The target is a CopG family transcriptional regulator from Corynebacterium, possibly a single domain of it: MSYQDLVAITPATVDLSVASESMAYGDEEGAVIDLLIEAQKSGELSSGMIEAALRCELDRPYIELVEELAREIPS

The starting antibody Fv, numbered sequentially along each chain, is: VH: EVKLQESGPSLVKPSQTLSLTCSVTGDILAGGFISWIRQFPGNRLEYMGFVLRRGLSIYNPSLKSRISITRDTSKNQYYLDLNSVTTEDTAVYYCANLKRGYWGQGTTVTVSS VL: DIELTQSPATLSVTPGNSVSISCRASQSLLDDNGKNYLFWYQQKSHESPRLLIKYASTLESGIPSRFSGSGSGTDFTLSINSVETEDLAVYFCQQGYSISQTFGGGTKLEIK

Predicted complex (target, then binder):
């Protein structure tokens, strides 16, 4: 699972500019987190996006950050 | 070259709010989180919390009721606010990017009447 | 919180001799990715902490090879072979396994 695979399932209304800047610096972990945060800001963060993010090769503490964001999604 | 620099008052009275600024120069902080750490007299280090480049903030549970860590992305500055301080909050305060191993030089804050 | 217990609290050594500093974690710091999230720092008087060892055993760039780290899970060791006078400092372990990161209590290395 890659950052591009996560983008592919992300609603088109989510602002990608912050995450794209992180990718330009070669920081895929930061880009994954940025994308989830932007989706949360627009109210479009889904469990599907969380599951996809956890399948990216994230280091700690990024894994825990994704899990914290997951707790804020209404079931 | 990335540099972190803490600034703020060196003396704060009990019950007031301690407010510190971390200024970051050099514009590449891949992974993007800034942590605040303090060091008490006697060398003990305490992790206070962090904020990601995007403004997500996570706090040490022991401080959660009185701490705020925020940022201003336009100024590349990060802020620590600690409410209702006591003499037990006397410490050297650092900001750091722990992922990259960059630490500020620290700023000494004394809480005293 | 994950507690980190360092021992000894103070250590005195003659230059040229070797020392070991212990850090024990209250729970395992070994993740499923095979990494131990334990880090070692050196802090000289009036300075900020300096990263020495990443992921229990990886030497940070620019750190002398007389420093090394070992251990896994809950028990970790920082070793300094042939201590030099410039190594006078307090040494801390730090865990990055939990989002609630913590530090050990420190070990003061004194030079005889």
């Amino acid at each position: 699972m890659s950052y591009q695979d996560l983008v592919a399932i992300t609603p088109a209304t989510v602002d990608l500019s912050v995450a794209s800047e992180s990718m330009a610096y070669g920081d895929e972990e930061g880009a994954v987190i940025d994308l989830l945060i932007e989706a949360q800001k627009s109210g479009e963060l889904s469990s599907g996006m969380i599951e996809a993010a956890l399948r990216c090769e994230l280091d700690r503490p990024y894994i825990e950050l994704v899990e914290e964001l997951a707790r804020e999604i209404p079931s | 070259e990335v540099k972190l620099q803490e600034s703020g008052p060196s003396l704060v009275k009990p019950s007031q709010t301690l407010s510190l600024t971390c200024s970051v120069t050099g514009d590449i902080l891949a992974g993007g989180f800034i942590s605040w750490i303090r060091q008490f007299p006697g060398n003990r280090l305490e992790y206070m919390g962090f904020v990601l480049r995007r403004g997500l903030s996570i706090y040490n549970p022991s401080l959660k009721s009185r701490i705020s860590i925020t940022r201003d992305t336009s100024k590349n500055q990060y802020y620590l606010d600690l409410n209702s301080v006591t003499t037990e909050d006397t410490a050297v305060y650092y900001c750091a990017n722990l992922k990259r191993g960059y630490w500020g030089q620290g700023t000494t804050v004394t809480v005293s009447s | 919180d994950i507690e980190l217990t360092q021992s000894p609290a103070t250590l005195s050594v003659t230059p040229g001799n070797s020392v070991s500093i212990s850090c024990r974690a209250s729970q395992s710091l070994l993740d499923d990715n095979g990494k131990n999230y334990l880090f070692w720092y050196q802090q000289k008087s009036h300075e900020s902490p300096r990263l020495l060892i990443k992921y229990a055993s990886t030497l940070e760039s620019g750190i002398p090879s007389r420093f090394s780290g070992s251990g896994s899970g809950t028990d970790f060791t920082l070793s300094i072979n042939s201590v030099e006078t410039e190594d006078l400092a307090v040494y801390f372990c730090q865990q990055g396994y939990s989002i609630s990161q913590t530090f050990g209590g420190g070990t003061k290395l004194e030079i005889k």

All structures and binding effects described here come from computation, and none has been measured.

The first variant pairs heavy-chain p.Arg54Thr with light-chain p.Tyr97Trp, and predicted binding is essentially unchanged. In CDR-H2, threonine keeps arginine's packing on target Val18, Asp34 and Ile37, giving up a salt bridge to Glu38 but also a like-charge encounter with Lys41. In CDR-L3, tryptophan repeats tyrosine's packing and backbone hydrogen bond with target Arg60, although light-chain Asp31 loses that arginine. Gains and losses may cancel, and the starting design remains the running best.

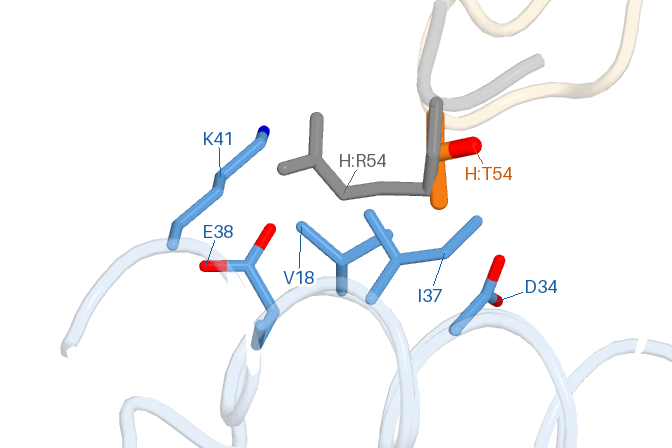
Heavy-chain p.Arg54Thr beside target Val18, Asp34, Ile37, Glu38 and Lys41, with the old side chain gray, the new one orange and target residues blue. Only one of the repeated predictions is pictured each time, with dashes for its possible hydrogen bonds; the text goes by what most predictions agree on, which may be fewer bonds.

Combining heavy-chain p.Ile28Trp with light-chain p.Tyr37Met and p.Tyr97Trp gives a far poorer predicted binder. No reliable binding pose emerges, so only the old contacts offer clues. Heavy-chain Ile28 rests on target Tyr25, while light-chain Tyr37, in CDR-L1, lies against target Asp59 and Arg60 and hydrogen-bonds to the aspartate. Methionine lacks the ring and hydroxyl for that job, though the bulky tryptophan at heavy-chain 28 could also be responsible.

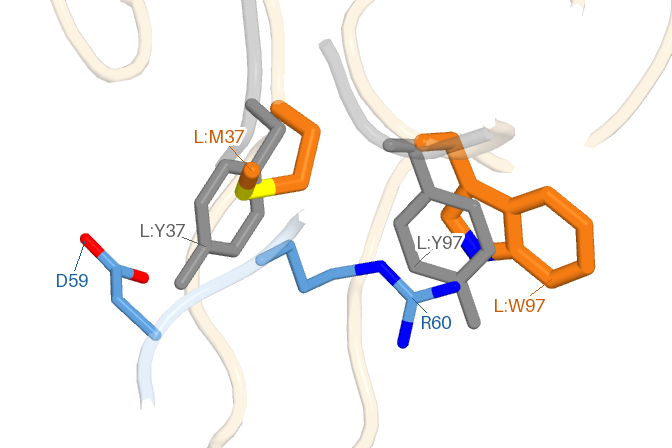
Light-chain p.Tyr37Met and p.Tyr97Trp near target Asp59 and Arg60, laid onto the earlier design's pose.

Heavy-chain p.Leu52Asp together with light-chain p.Asp31Gly, p.Tyr37Lys and p.Tyr97Ser is predicted to weaken binding greatly. Again the complex cannot be placed with confidence. The light-chain swaps remove side chains that surround target Arg60, including its salt-bridge partner, and the heavy-chain swap puts a charge where leucine meets target Ile33 and Leu65. Any of these could be costly.

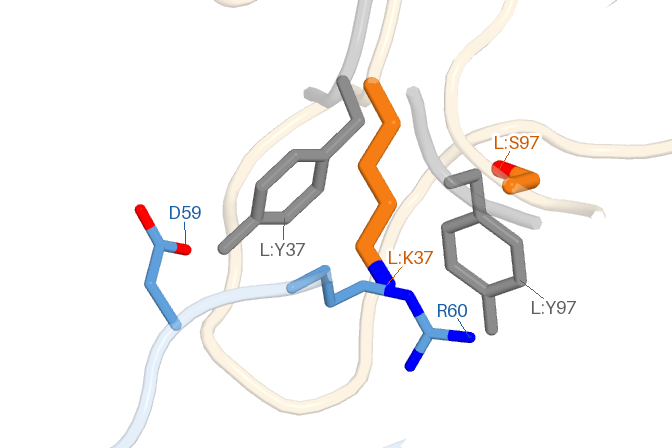
Light-chain p.Tyr37Lys and p.Tyr97Ser near target Asp59 and Arg60, superimposed on the earlier design's pose.

With heavy-chain p.Phe33Met and p.Arg54Thr, the predicted effect is positive. In CDR-H1, phenylalanine touches target Pro61, whereas the more flexible methionine reaches Tyr62 as well. Threonine again trades the target Glu38 salt bridge for relief from repulsion by Lys41, with which it now forms a backbone hydrogen bond. Neither swap is tested alone, so the credit is shared, and both enter the running best.

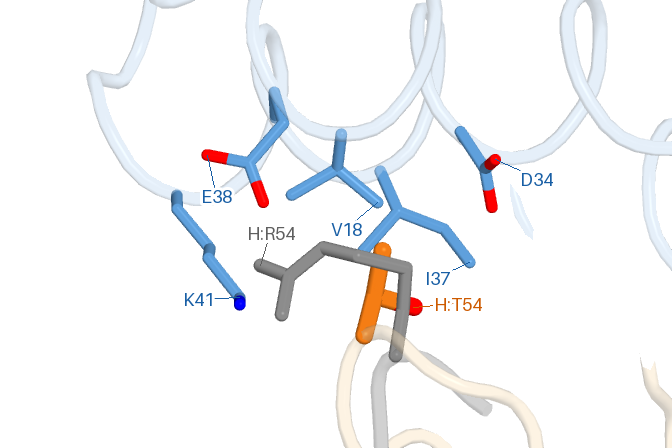
Heavy-chain p.Arg54Thr with target Val18, Asp34, Ile37, Glu38 and Lys41.

A variant carrying heavy-chain p.Ala30Trp and light-chain p.Gly96Asp and p.Ile99Leu is expected to be a weaker binder. Tryptophan only grazes target Tyr25, where alanine sat snugly. In CDR-L3, both new residues reach target Pro61, and leucine adds contact with Glu64. However, heavy-chain Met33 loses Pro61, light-chain Asp31 loses its salt bridge to target Arg60, and light-chain Tyr37 shifts its hydrogen bond from target Asp59 to the Arg60 backbone. The new contacts may come at the expense of better ones.

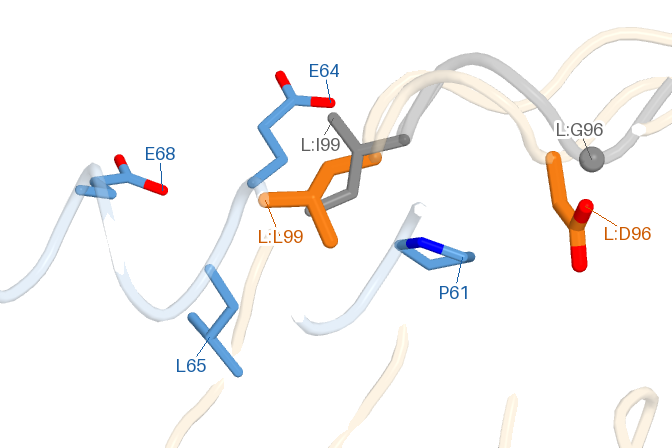
Light-chain p.Ile99Leu and p.Gly96Asp beside target Pro61, Glu64, Leu65 and Glu68.

On its own, heavy-chain p.Leu56Tyr is predicted to boost binding. Leucine at this CDR-H2 position touches just target Ile37, while tyrosine extends to Leu65 and Leu69. Its broad ring probably helps by covering more of the nonpolar surface shared by these helices. The swap joins the running best.

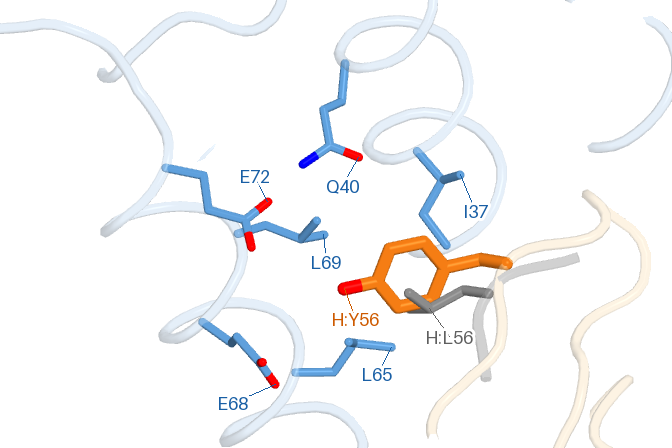
Heavy-chain p.Leu56Tyr among target Ile37, Gln40, Leu65, Glu68, Leu69 and Glu72.

Heavy-chain p.Leu29Glu, p.Gly31Phe and p.Arg53Thr together are predicted to diminish binding. Phenylalanine gains packing on target Tyr25 but forfeits glycine's backbone hydrogen bond to Tyr62. Threonine contacts target Val18, Glu21 and Ser22, yet cannot reproduce arginine's salt bridge to Glu21, and the new glutamate hardly engages. Removing a positive charge and adding a negative one probably suits this acidic surface badly. Heavy-chain Tyr56 also slips off target Leu65.

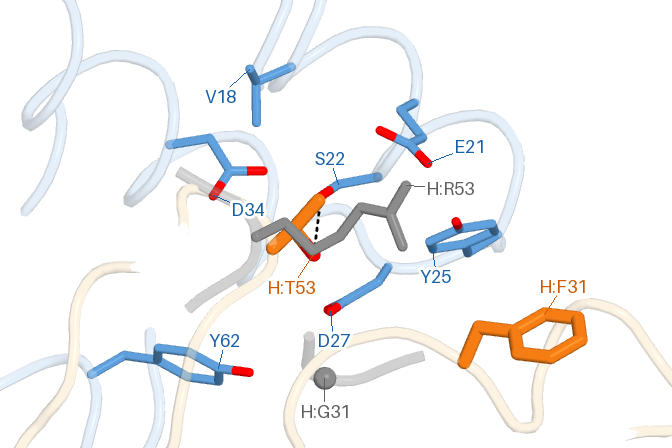
Heavy-chain p.Arg53Thr and p.Gly31Phe near target Glu21, Ser22, Tyr25 and Tyr62.

The predicted effect of heavy-chain p.Arg53Leu and p.Tyr56Gly with light-chain p.Ile99Leu is strongly negative. Leucine in CDR-H2 loses the salt bridge to target Glu21 and merely brushes the surface, and glycine abandons the patch of target Ile37, Leu65 and Leu69. The light-chain leucine reproduces isoleucine's contacts, which makes the heavy-chain swaps the likelier cause.

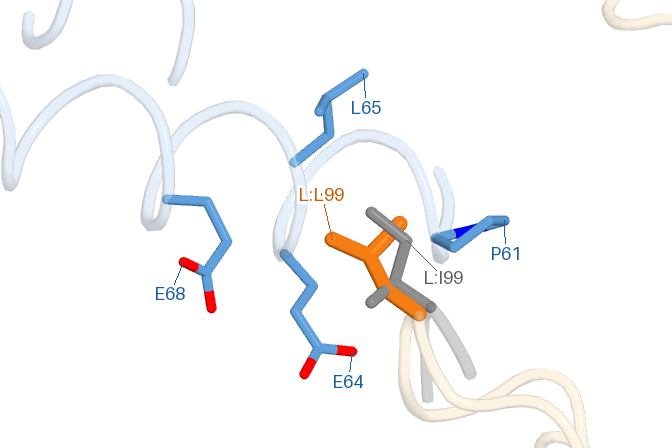
Light-chain p.Ile99Leu with target Pro61, Glu64, Leu65 and Glu68.

Heavy-chain p.Ile28Leu and p.Leu29Ile, joined by light-chain p.Ile99Leu, make a better predicted binder. Heavy-chain position 28, which by now has no stable contact, regains target Tyr25, and position 29 goes from skimming target Tyr25 and Asp27 to lying firmly against them. The light-chain leucine keeps packing on target Glu64 and Leu65 but loses Pro61 and the backbone hydrogen bond to Glu64. A closer CDR-H1 fit is a plausible explanation, though no swap is isolated, and all three pass into the running best.

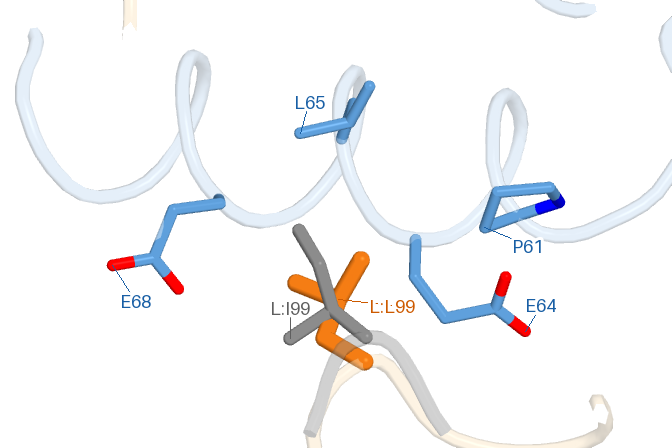
Light-chain p.Ile99Leu facing target Pro61, Glu64, Leu65 and Glu68.

Tested alone, light-chain p.Tyr97Trp leaves predicted binding about the same. The larger ring keeps the packing and backbone hydrogen bond with target Arg60 and finds no new partner. Small contacts come and go elsewhere, and the swap is not adopted here.

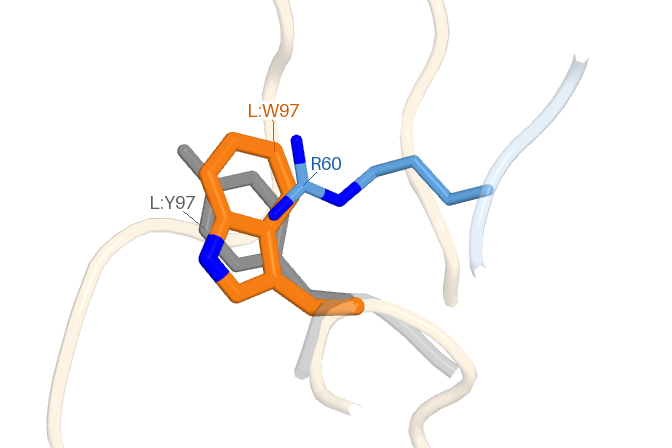
Light-chain p.Tyr97Trp against target Arg60.

For light-chain p.Tyr97Leu, the predicted effect is neutral. Leucine preserves the same interactions with target Arg60, suggesting that a backbone hydrogen bond and some nonpolar bulk are enough, with no need for an aromatic ring. The running best keeps its tyrosine.

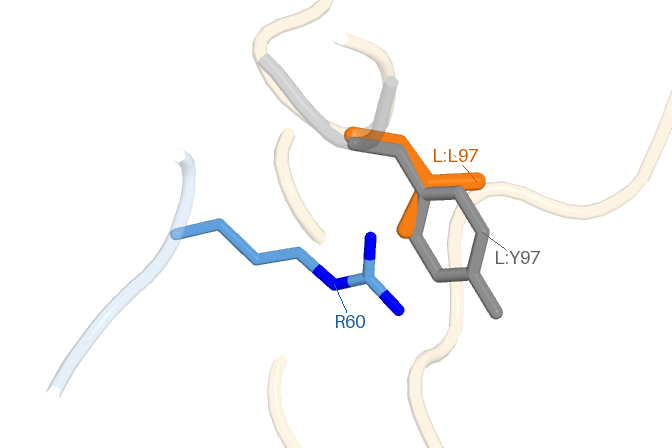
Light-chain p.Tyr97Leu against target Arg60.

A variant with heavy-chain p.Leu28Gln and p.Ile58Asp and light-chain p.Gly96Ser and p.Tyr97Trp is predicted to strengthen binding. Glutamine stays on target Tyr25, tryptophan stays on Arg60, and serine makes only glancing contact with Arg60 and Pro61. Light-chain Leu99 recovers target Pro61 and its backbone hydrogen bond to Glu64. Yet the aspartate gives up isoleucine's packing on target Leu65 and sits near the like-charged Glu68, and heavy-chain Phe50 loses Leu65 too. The contacts do not readily explain the gain. All four swaps are carried into the running best.

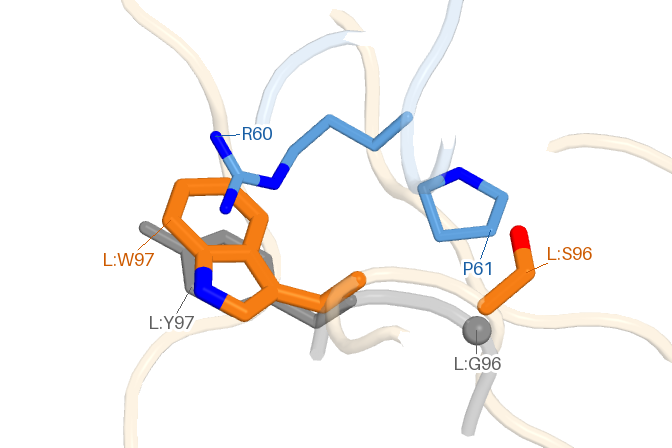
Light-chain p.Tyr97Trp and p.Gly96Ser beside target Arg60 and Pro61.

Heavy-chain p.Gly32Leu with p.Tyr56Arg yields a poorer predicted binder. Arginine retains tyrosine's packing on target Ile37 and Leu65, and adds a hydrogen bond to Gln40 and salt bridges to Glu68 and Glu72. Residue 32 barely meets the target in either form. Meanwhile heavy-chain Ile29 loses target Asp27, and heavy-chain Arg53 exchanges its bonds to target Ser22 and Asp27 for a bridge to Glu21. Replacing glycine may distort CDR-H1, or the new salt bridges may be worth little in water; this pairing cannot distinguish the two.

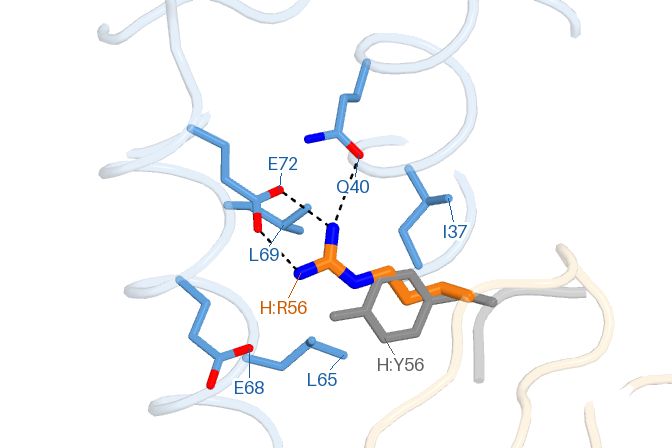
Heavy-chain p.Tyr56Arg among target Ile37, Gln40, Leu65, Glu68, Leu69 and Glu72.

With heavy-chain p.Tyr56Met and light-chain p.Tyr37Gln and p.Leu99His, the design is expected to be a much weaker binder. Methionine holds target Ile37 but loses Leu65. Glutamine hydrogen-bonds to target Asp59 and still touches Arg60, but lacks the ring's packing on Asp59. Histidine keeps leucine's contacts and adds a hydrogen bond to target Glu68. The added polar bonds apparently fail to offset the lost packing, which extends to heavy-chain Gln28 leaving target Tyr25.

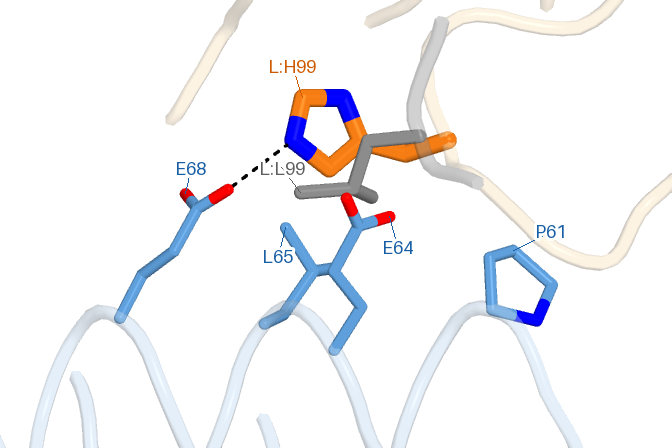
Light-chain p.Leu99His with target Pro61, Glu64, Leu65 and Glu68.

Heavy-chain p.Leu52Tyr and p.Thr54Ser, combined with light-chain p.Lys35Val and p.Ser96Asp, are predicted to diminish binding sharply. Tyrosine replaces leucine's loose contacts with packing on target Ile33 and Ile37 and a hydrogen bond to the Gly30 backbone, and aspartate reaches Pro61. But serine, without threonine's methyl group, loses target Val18, Asp34 and Glu38, and valine drops lysine's salt bridge to Asp59. CDR-H1 contacts with target Tyr25 and Asp27 also fall away. These scattered losses probably outweigh the gains.

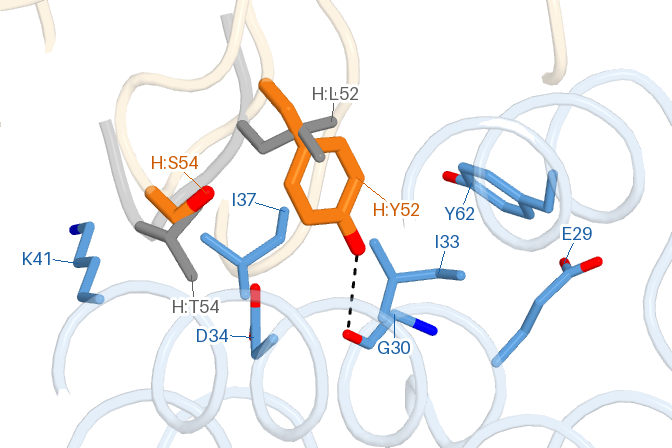
Heavy-chain p.Thr54Ser and p.Leu52Tyr near target Gly30, Ile33, Asp34, Ile37 and Lys41.

The best design overall carries heavy-chain p.Ile28Gln, p.Leu29Ile, p.Phe33Met, p.Arg54Thr, p.Leu56Tyr and p.Ile58Asp, with light-chain p.Gly96Ser, p.Tyr97Trp and p.Ile99Leu. It has a confidently modelled interface and is a far better predicted binder than the start: VH: EVKLQESGPSLVKPSQTLSLTCSVTGDQIAGGMISWIRQFPGNRLEYMGFVLRTGYSDYNPSLKSRISITRDTSKNQYYLDLNSVTTEDTAVYYCANLKRGYWGQGTTVTVSS VL: DIELTQSPATLSVTPGNSVSISCRASQSLLDDNGKNYLFWYQQKSHESPRLLIKYASTLESGIPSRFSGSGSGTDFTLSINSVETEDLAVYFCQQSWSLSQTFGGGTKLEIK

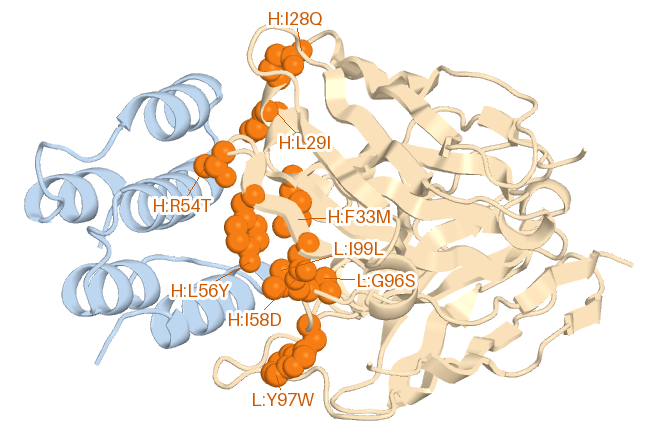
The whole final complex, with the target pale blue, the binder pale orange and side chains that differ from the start as orange spheres.

The predictions favor a binder that covers this target's nonpolar patches and meets its acidic residues with positive charge. The clearest preference is tyrosine at heavy-chain 56, over target Ile37 and Leu65. Other preferences rest mostly on combined swaps: threonine at heavy-chain 54 against target Val18, Asp34 and Ile37, methionine at heavy-chain 33 against target Tyr62, and medium-sized side chains at heavy-chain 28 and 29 against target Tyr25 and Asp27. Heavy-chain Arg53, Arg71, Lys99 and Arg100 and light-chain Lys35 supply the charge facing target Glu21, Asp27, Glu29 and Asp59.

Around target Asp59 and Arg60, the favored arrangement keeps light-chain Tyr37 and Tyr55, while light-chain 97 accepts tyrosine, tryptophan or leucine. Light-chain 99 suits leucine or isoleucine against target Glu64 and Leu65.

Changes to avoid, although each appears only alongside others, include replacing light-chain Tyr37 or heavy-chain Leu52, Arg53 or Tyr56, putting bulky residues at heavy-chain 30 to 32, and placing aspartate at light-chain 96. Extra salt bridges or hydrogen bonds do not reliably improve predicted binding when established contacts are lost along the way.